Mutating a nanobody against a putative pre-16S rRNA nuclease

The target, a putative pre-16S rRNA nuclease from Mycoplasmatota or one domain of it: MKRKLAIDLGTKRCGFAISDAFSMMAFPLENFSFNENNYDAVILKIQKILAEYSIDTFILGYPTKISGEKIAMTLNVEKFKQKLEENFDIPVVYVNENETTKKATEILINANLSRKKRKNLKDKLAAQLILEKYINRGK

The starting binder, a 117-residue nanobody: EVQLVESGGGLVQPGGSLRLSCAASGGTSSRNLMGWFRQAPGKEREFVAAIILSSGATAYADSVKGRFTISADNSKNTAYLQMNSLKPEDTAVYYCAKRAFSRNTDWGQGTLVTVSS

Modelled complex:
């Protein structure tokens, strides 16, 4: 009866999504803004989430080029995985996110939302898509 | 195995202050996050404050921001919770923990804080 927490990490913003206790559905949880590259703030935010929810797995978005080539954000995510492992006794699983951020943006544009509203929803929607990809990969 | 000992609780009047201590001992090769939690009678345990030992970065529950300060002395393997402007609703058993709150969190015995006139 433990949930999965998906993390869509950026340099200034982070999207969170959470599963149900049986890992069958994904829900957007929240967006979190922080000072550029201050990933300790993200760690502390995750601590607050863990105080409210029983989480047994972190699902971390792994951004690369479509070719698989690493980009600067890939390296930041890899360092952040190390920070997660230093601070929490919870396994971390990568999920490739080449298409999830693009898909989240397309969904919000197709919903005809203002630019401000799209920005406010995009991160947690992208995190939700990452988590859905994880949930569906065992089929 | 890490052992955590809380101390510094007691009876205090509203508006008063207390300083709690959490001393850690034993093997702690990757213990970087420490936190304070509290549990009032009949309520669930709730987050109070956390500190990342390597950087000193902190976070607080909204109910204690501006009144409580978490700090650490890495040379003594001790975390502190300075509690100012105490209110009756702060009455609880206070616990420290070495990692995020989870089923496997190693809780100490706690220290009772009572805020009452």
């Amino acid at each position: 009866m433990k949930r999965k927490l998906a993390i869509d990490l950026g340099t200034k913003r982070c999207g969170f999504a959470i599963s149900d206790a049986f890992s069958m559905m994904a829900f957007p949880l929240e967006n979190f803004s922080f000072n550029e590259n201050n990933y300790d703030a993200v760690i502390l935010k995750i601590q607050k989430i863990l105080a409210e929810y029983s989480i047994d797995t972190f699902i971390l978005g792994y951004p690369t080029k479509i070719s698989g080539e690493k980009i600067a954000m890939t390296l930041n995510v890899e360092k952040f995985k190390q920070k997660l492992e230093e601070n929490f006794d919870i396994p971390v699983v990568y999920v490739n996110e080449n298409e999830t951020t693009k898909k989240a943006t397309e969904i919000l544009i197709n919903a005809n939302l203002s630019r401000k509203k799209r920005k406010n929803l995009k991160d947690k929607l992208a995190a939700q898509l990452i988590l859905e990809k994880y949930i569906n990969r065992g089929k | 195995e890490v052992q955590l000992v809380e101390s510094g609780g007691g009876l205090v009047q509203p508006g008063g202050s207390l300083r709690l201590s959490c001393a850690a001992s034993g093997g702690t090769s990757s213990r970087n996050l420490m936190g304070w939690f509290r549990q009032a009678p009949g309520k669930e345990r709730e987050f109070v404050a956390a500190i990342i030992l390597s950087s000193g970065a902190t976070a607080y529950a909204d109910s204690v921001k501006g009144r409580f300060t978490i700090s650490a002395d890495n040379s003594k393997n001790t975390a502190y919770l300075q509690m100012n402007s105490l209110k009756p609703e702060d009455t609880a058993v206070y616990y420290c923990a070495k990692r995020a709150f989870s089923r496997n969190t190693d809780w100490g015995q706690g220290t009772l804080v009572t805020v009452s006139s």

The site comprised a helical stretch of the target, including D40, L44, Q47 and K48, and a nearby patch around N87, F88 and D89. The binder's CDR2 and framework lay against the first, while CDR1 and CDR3 reached the second. Numbering is sequential along each chain and follows no antibody scheme. All structures and outcomes here were computed, not measured, and real binding may differ. Each trial mutated the parent, meaning the best binder so far.

Trial 1 made A57I in CDR2, where alanine rested against target D40. With this mutation, the predicted complex was much weaker. No reliable binding mode emerged, perhaps because a branched hydrocarbon sat poorly beside the carboxylate.

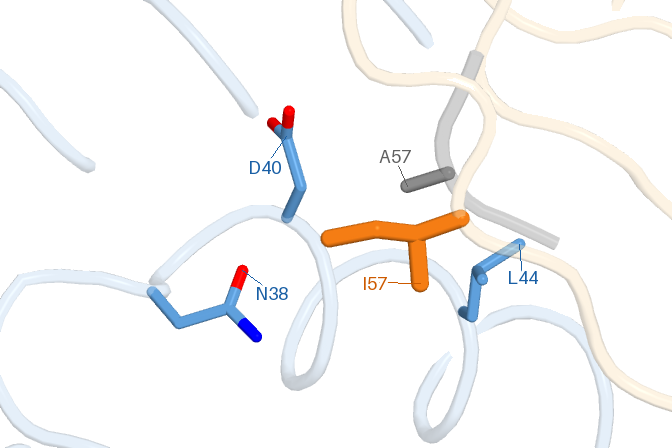
A57I near target D40 and L44, with the old side chain gray, the new one orange and target residues blue. In every panel, a dashed line is a polar contact in that particular model; some don't hold up in repeat predictions, and the text doesn't count them.

Trial 2 paired T58W in CDR2 with A100L in CDR3. T58 grazed target L44, while A100 contacted target F88 and hydrogen-bonded through its backbone to target Q47. The prediction was a large regression from the parent. The binder could not be placed reliably, and either larger side chain may have crowded the interface.

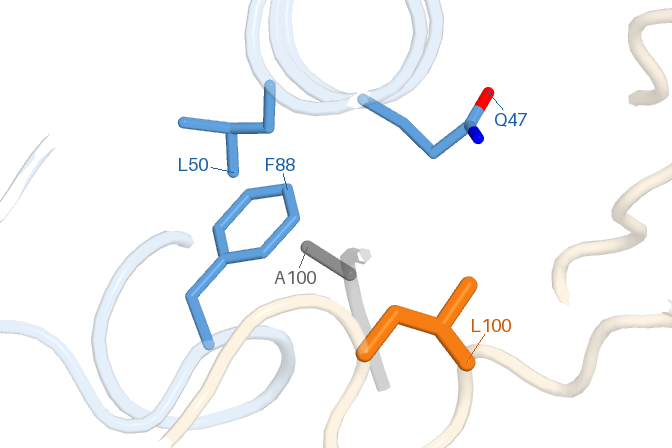
A100L with target Q47, L50 and F88.

Trial 3 combined L33Y in CDR1 with A57V. L33 nestled among target Q47, N87 and F88, and A57 met target D40. The pair was predicted to strongly disfavor complex formation. The binding mode became uncertain, possibly from added bulk at either position.

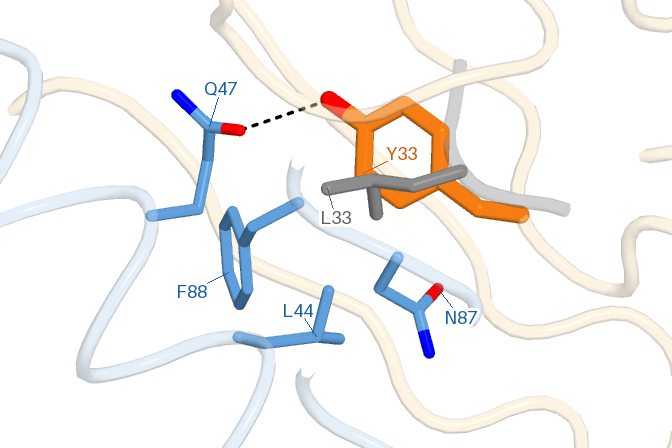
L33Y with target L44, Q47, N87 and F88.

Trial 4 made N32S in CDR1, with R99M and A100S in CDR3. N32 hydrogen-bonded to target N87. R99 lay against target F88 and D89, bonding to the F88 backbone, and A100 met target Q47 and F88. In silico, affinity declined sharply. No dependable structure remained to show which mutation mattered.

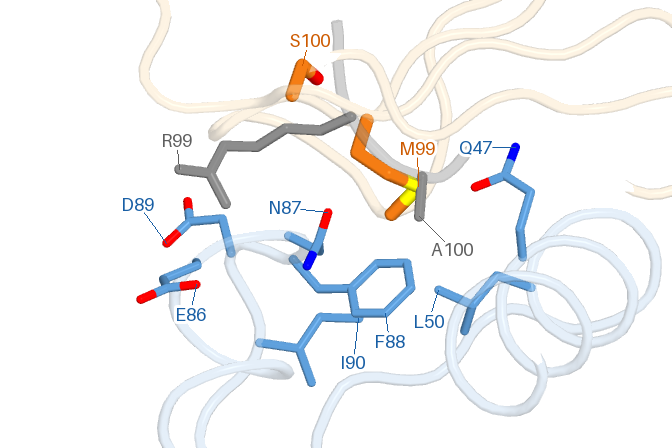
R99M and A100S with target Q47, N87, F88 and D89.

Trial 5 introduced A59W in CDR2, with R99F and R103W in CDR3. The old residues touched target L44, target F88 and D89, and target K2, respectively. The modelled complex was much weaker. Its arrangement was uncertain, and the new aromatic rings may have been too much to accommodate together.

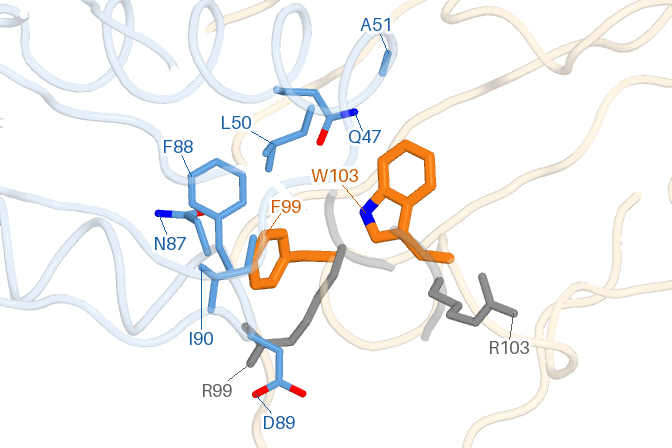
R99F and R103W, overlaid on the parent's pose, with target L50, F88 and D89.

Trial 6 made I52L and A57N in CDR2. I52 lay against target D40, I43 and L44, and A57 against target D40. The computed result was a regression from the parent. Both positions kept their partners and binder F37 reached target A51, but binder Y60 lost its backbone hydrogen bond to target K48 and binder R99 no longer lay against target F88. The binder may have shifted on the helix.

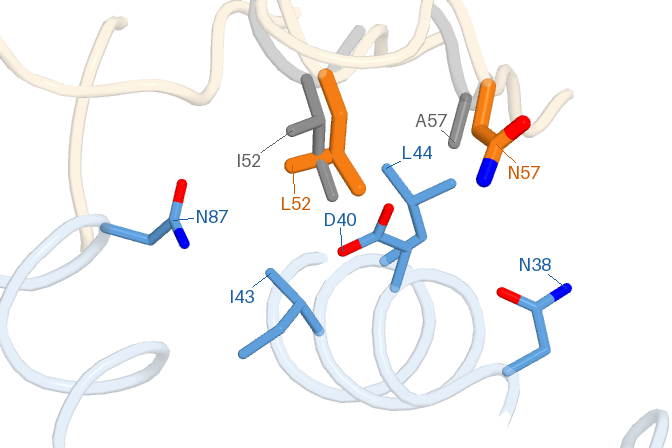
I52L and A57N with target D40, I43 and L44.

Trial 7 tested A59M, replacing an alanine that touched target L44. This mutation likely disfavored complex formation. Methionine reached target L44, K45 and K48, and binder F37 met target A51, but the bond from binder Y60 to target K48 disappeared again. The longer side chain may have displaced that backbone, costing more than its contacts added.

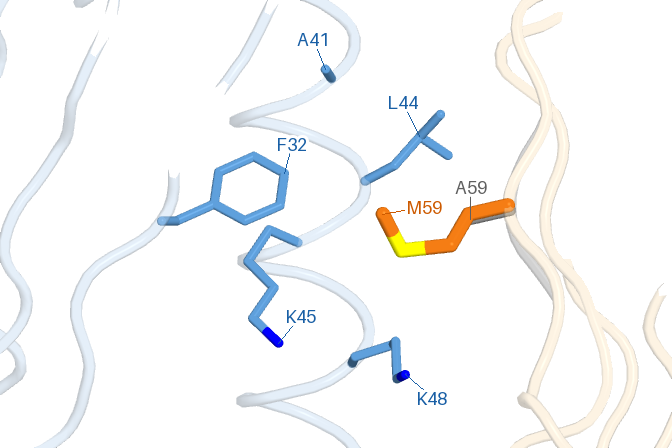
A59M with target L44, K45 and K48.

Trial 8 paired R31L in CDR1 with R99G. R31 had no stable partner, whereas R99 contacted target F88 and D89 and bonded to the F88 backbone. In silico, affinity improved greatly, and this variant became the parent. L31 now lay against target F88 and D89, while G99 only skimmed the patch. Removing the long arginine may have opened the aromatic surface to leucine, although neither mutation was tested alone.

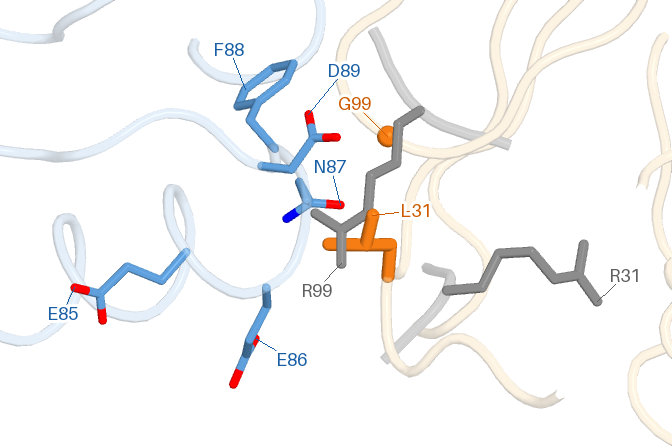
R99G and R31L with target N87, F88 and D89.

Trial 9 made L33F, at the leucine among target Q47, N87 and F88. With phenylalanine there, the predicted complex was much weaker. As in the tyrosine variant, no reliable placement emerged, suggesting that this recess could not take a ring.

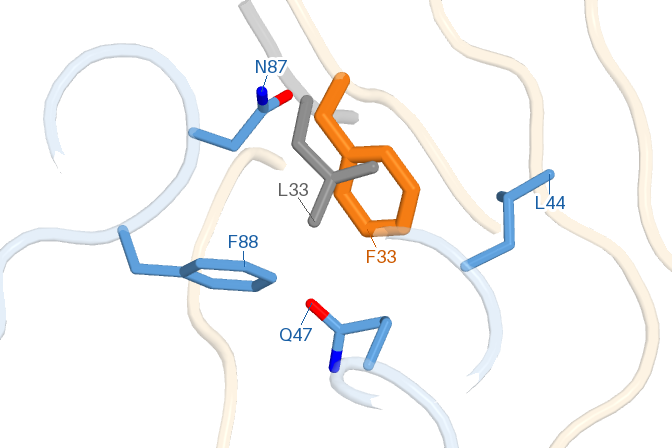
L33F with target L44, Q47, N87 and F88.

Trial 10 combined L33V with R103K. L33 occupied the same recess, and R103 by then had no consistent target contact. The prediction was a large regression from the parent. The binding mode was unresolved. Valine may have underfilled the recess, though lysine could also have contributed.

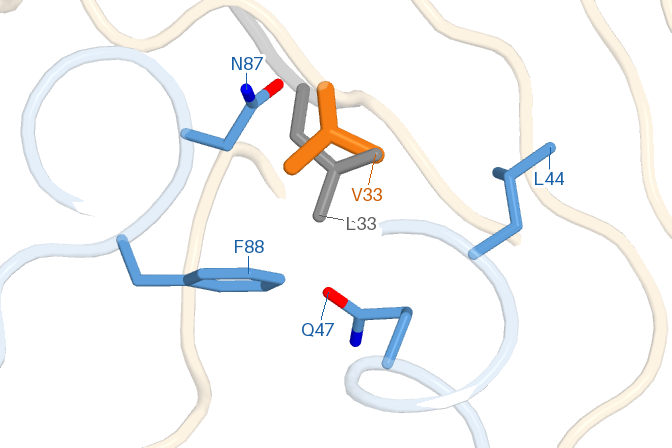
L33V with target L44, Q47, N87 and F88.

Trial 11 made S30G in CDR1, A57P in CDR2 and N104Q in CDR3. S30 brushed target E86, A57 touched target D40, and N104 had no regular partner. Together they were predicted to strongly disfavor complex formation. Those contacts were unchanged and binder N32 gained one with target N87, so contacts did not explain the loss. Glycine or proline may have altered a loop's preferred shape.

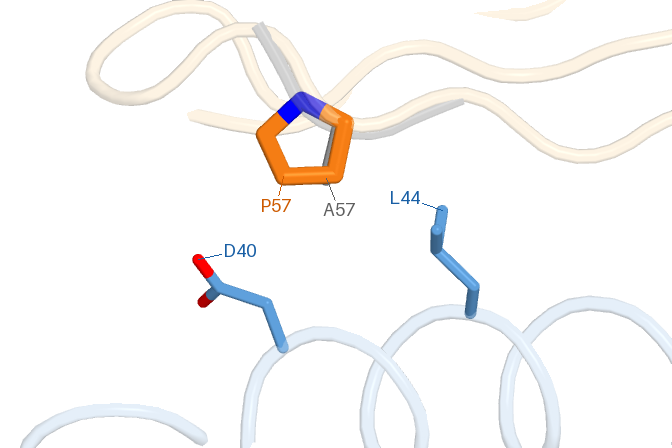
A57P with target D40 and L44.

Trial 12 made A57S, with G99A and F101N in CDR3. A57 touched target D40, G99 skimmed the patch around target F88, and F101 grazed target Q47, L50 and A51. Computed affinity was about on par with the parent, which was kept. S57 hydrogen-bonded to target D40, A99 touched target F88, and N101 bonded to the backbone of target I55. Binder A100 and S102 gained backbone bonds to target Q47 and L50. However, binder L31 left target F88, and binder N32 lost its backbone bond to target E86. Gains elsewhere may have been offset by these CDR1 losses.

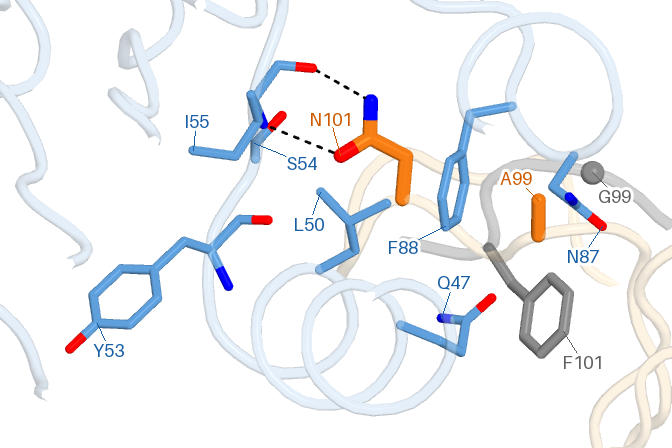
F101N and G99A with target Q47, L50, I55 and F88.

Trial 13 tested S55L in CDR2, where serine hydrogen-bonded to target D40. With leucine introduced, the modelled complex was much weaker. No trustworthy arrangement was found, plausibly because the carboxylate faced a larger side chain unable to donate a hydrogen bond.

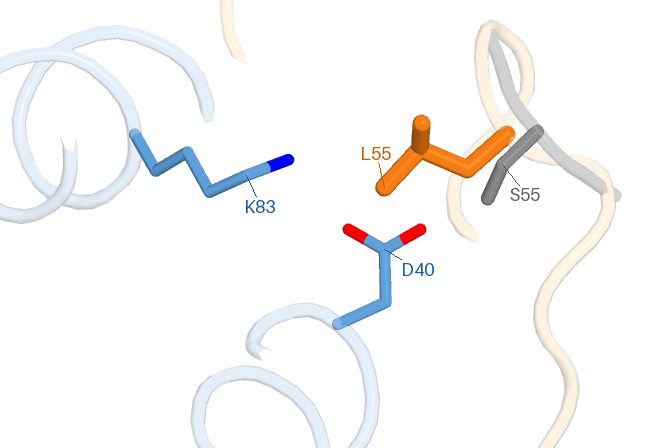
S55L, overlaid on the parent's pose, with target D40 and K83.

Trial 14 made N32Q. The asparagine lay against target E86, and their backbones were hydrogen-bonded. The prediction was an improvement, and the variant became the parent. Glutamine kept the same contacts, so they offered no clear reason for the gain.

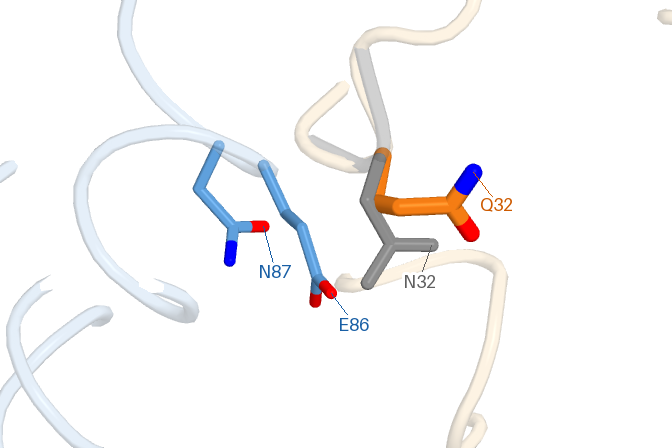
N32Q with target E86 and N87.

Trial 15 combined L31Q, A57L and F101I. L31 covered target N87, F88 and D89, and A57 met target D40. F101 now lay against target Q47 and bonded to it through its backbone. The set likely disfavored complex formation strongly. L57 extended to target A41 and L44, but I101 touched target Q47 without the bond, and Q31 merely brushed target E86. Backbone bonds from binder Q32 to target E86 and binder A100 to target D89 also vanished. Losing the hydrophobic contact at binder position 31 may have loosened CDR1.

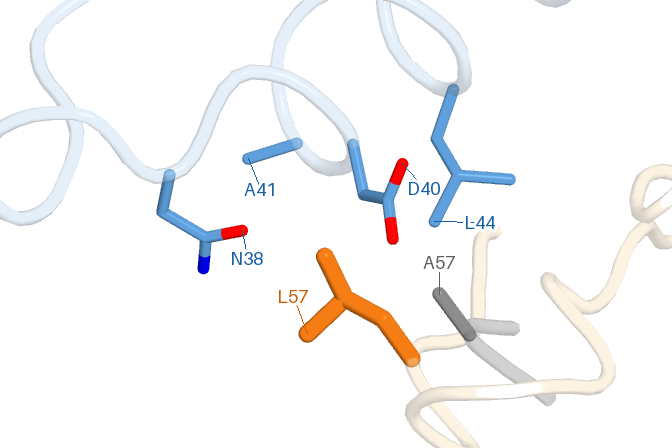
A57L with target D40, A41 and L44.

Trial 16 made L33I, F101N and R103L. L33 sat among target Q47, N87 and F88, with a backbone bond to N87. F101 engaged target Q47, and R103 grazed target E52. In silico, affinity improved, and all three mutations were carried forward. I33 kept leucine's contacts and added target L44. N101 touched target I90 and bonded to the backbone of target I55. Binder A100, S102 and L103 made backbone bonds to target Q47, L50 and S54, respectively, while binder L31 and A100 let go of target D89. A better-filled recess and a resettled CDR3 could each have helped.

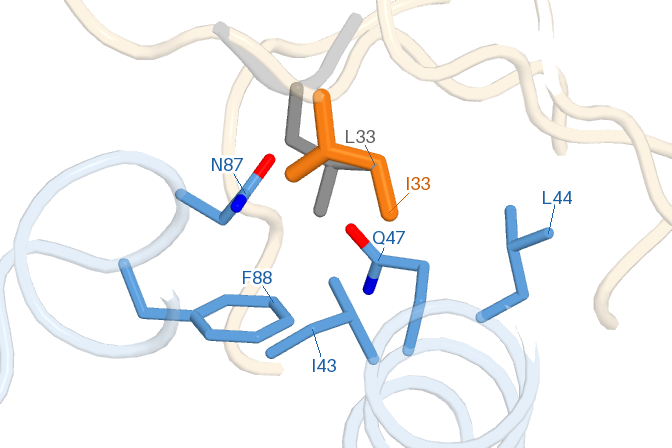
L33I with target L44, Q47, N87 and F88.

Trial 17 tested L31F, at the leucine resting on target N87 and F88. With this mutation, the predicted complex was weaker. The ring added target D89, and binder S102 and L103 made new contacts with target S54. However, binder S102 lost target Y53 and its backbone bond to target L50, and binder F37 left target Q47. The extra bulk may have nudged the binder out of its earlier fit.

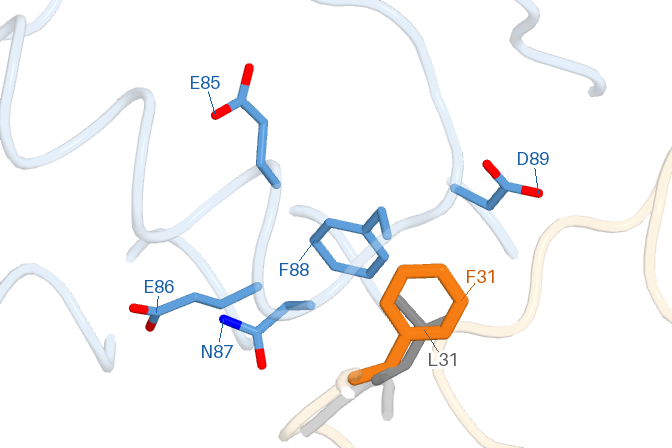
L31F with target N87, F88 and D89.

Trial 18 paired I33V with A50E in CDR2. I33 filled the recess among target L44, Q47, N87 and F88, while A50 lightly touched target L44 and Q47. The computed outcome was a large regression from the parent. The binder had no reliable placement. A shortened side chain in the recess, a buried charge, or both could have been responsible.

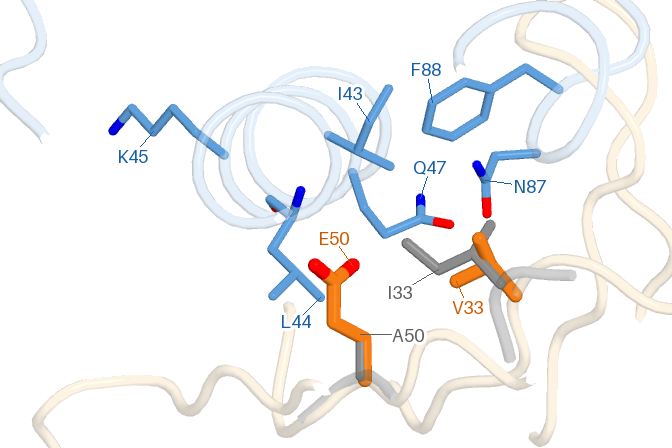
I33V and A50E, overlaid on the parent's pose, with target L44, Q47 and F88.

The best design came from trial 16 and carried R31L, N32Q, L33I, R99G, F101N and R103L. It had a confidently modelled interface and was predicted to bind far better than the start.

Its sequence: EVQLVESGGGLVQPGGSLRLSCAASGGTSSLQIMGWFRQAPGKEREFVAAIILSSGATAYADSVKGRFTISADNSKNTAYLQMNSLKPEDTAVYYCAKGANSLNTDWGQGTLVTVSS

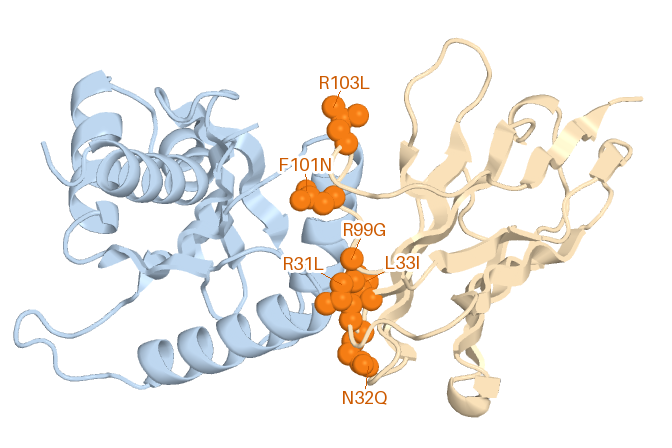
The final complex, with the target pale blue, the binder pale orange and side chains that differ from the start as orange spheres.

Against this target, the predictions favored medium-sized aliphatic side chains around target F88: leucine at binder position 31, together with glycine at 99, and isoleucine or leucine at 33. Glutamine was preferred to asparagine at binder 32, beside target E86. Along the target helix, the best design kept binder I52, a serine at 55 to bond with target D40, and small residues at 57 and 59. It also kept framework contacts from binder F37, F47 and Y60. In CDR3, the favored arrangement had asparagine at 101 reaching the backbone of target I55, with backbone bonds from binder 100, 102 and 103, although these mutations were never isolated.

The predictions argued against aromatic rings at binder 31 and 33, leucine at 55, and bulky side chains at 57 and 59. Valine at 33 also fared badly, though only in combinations. Extra contacts were not enough when they came at the expense of existing backbone hydrogen bonds.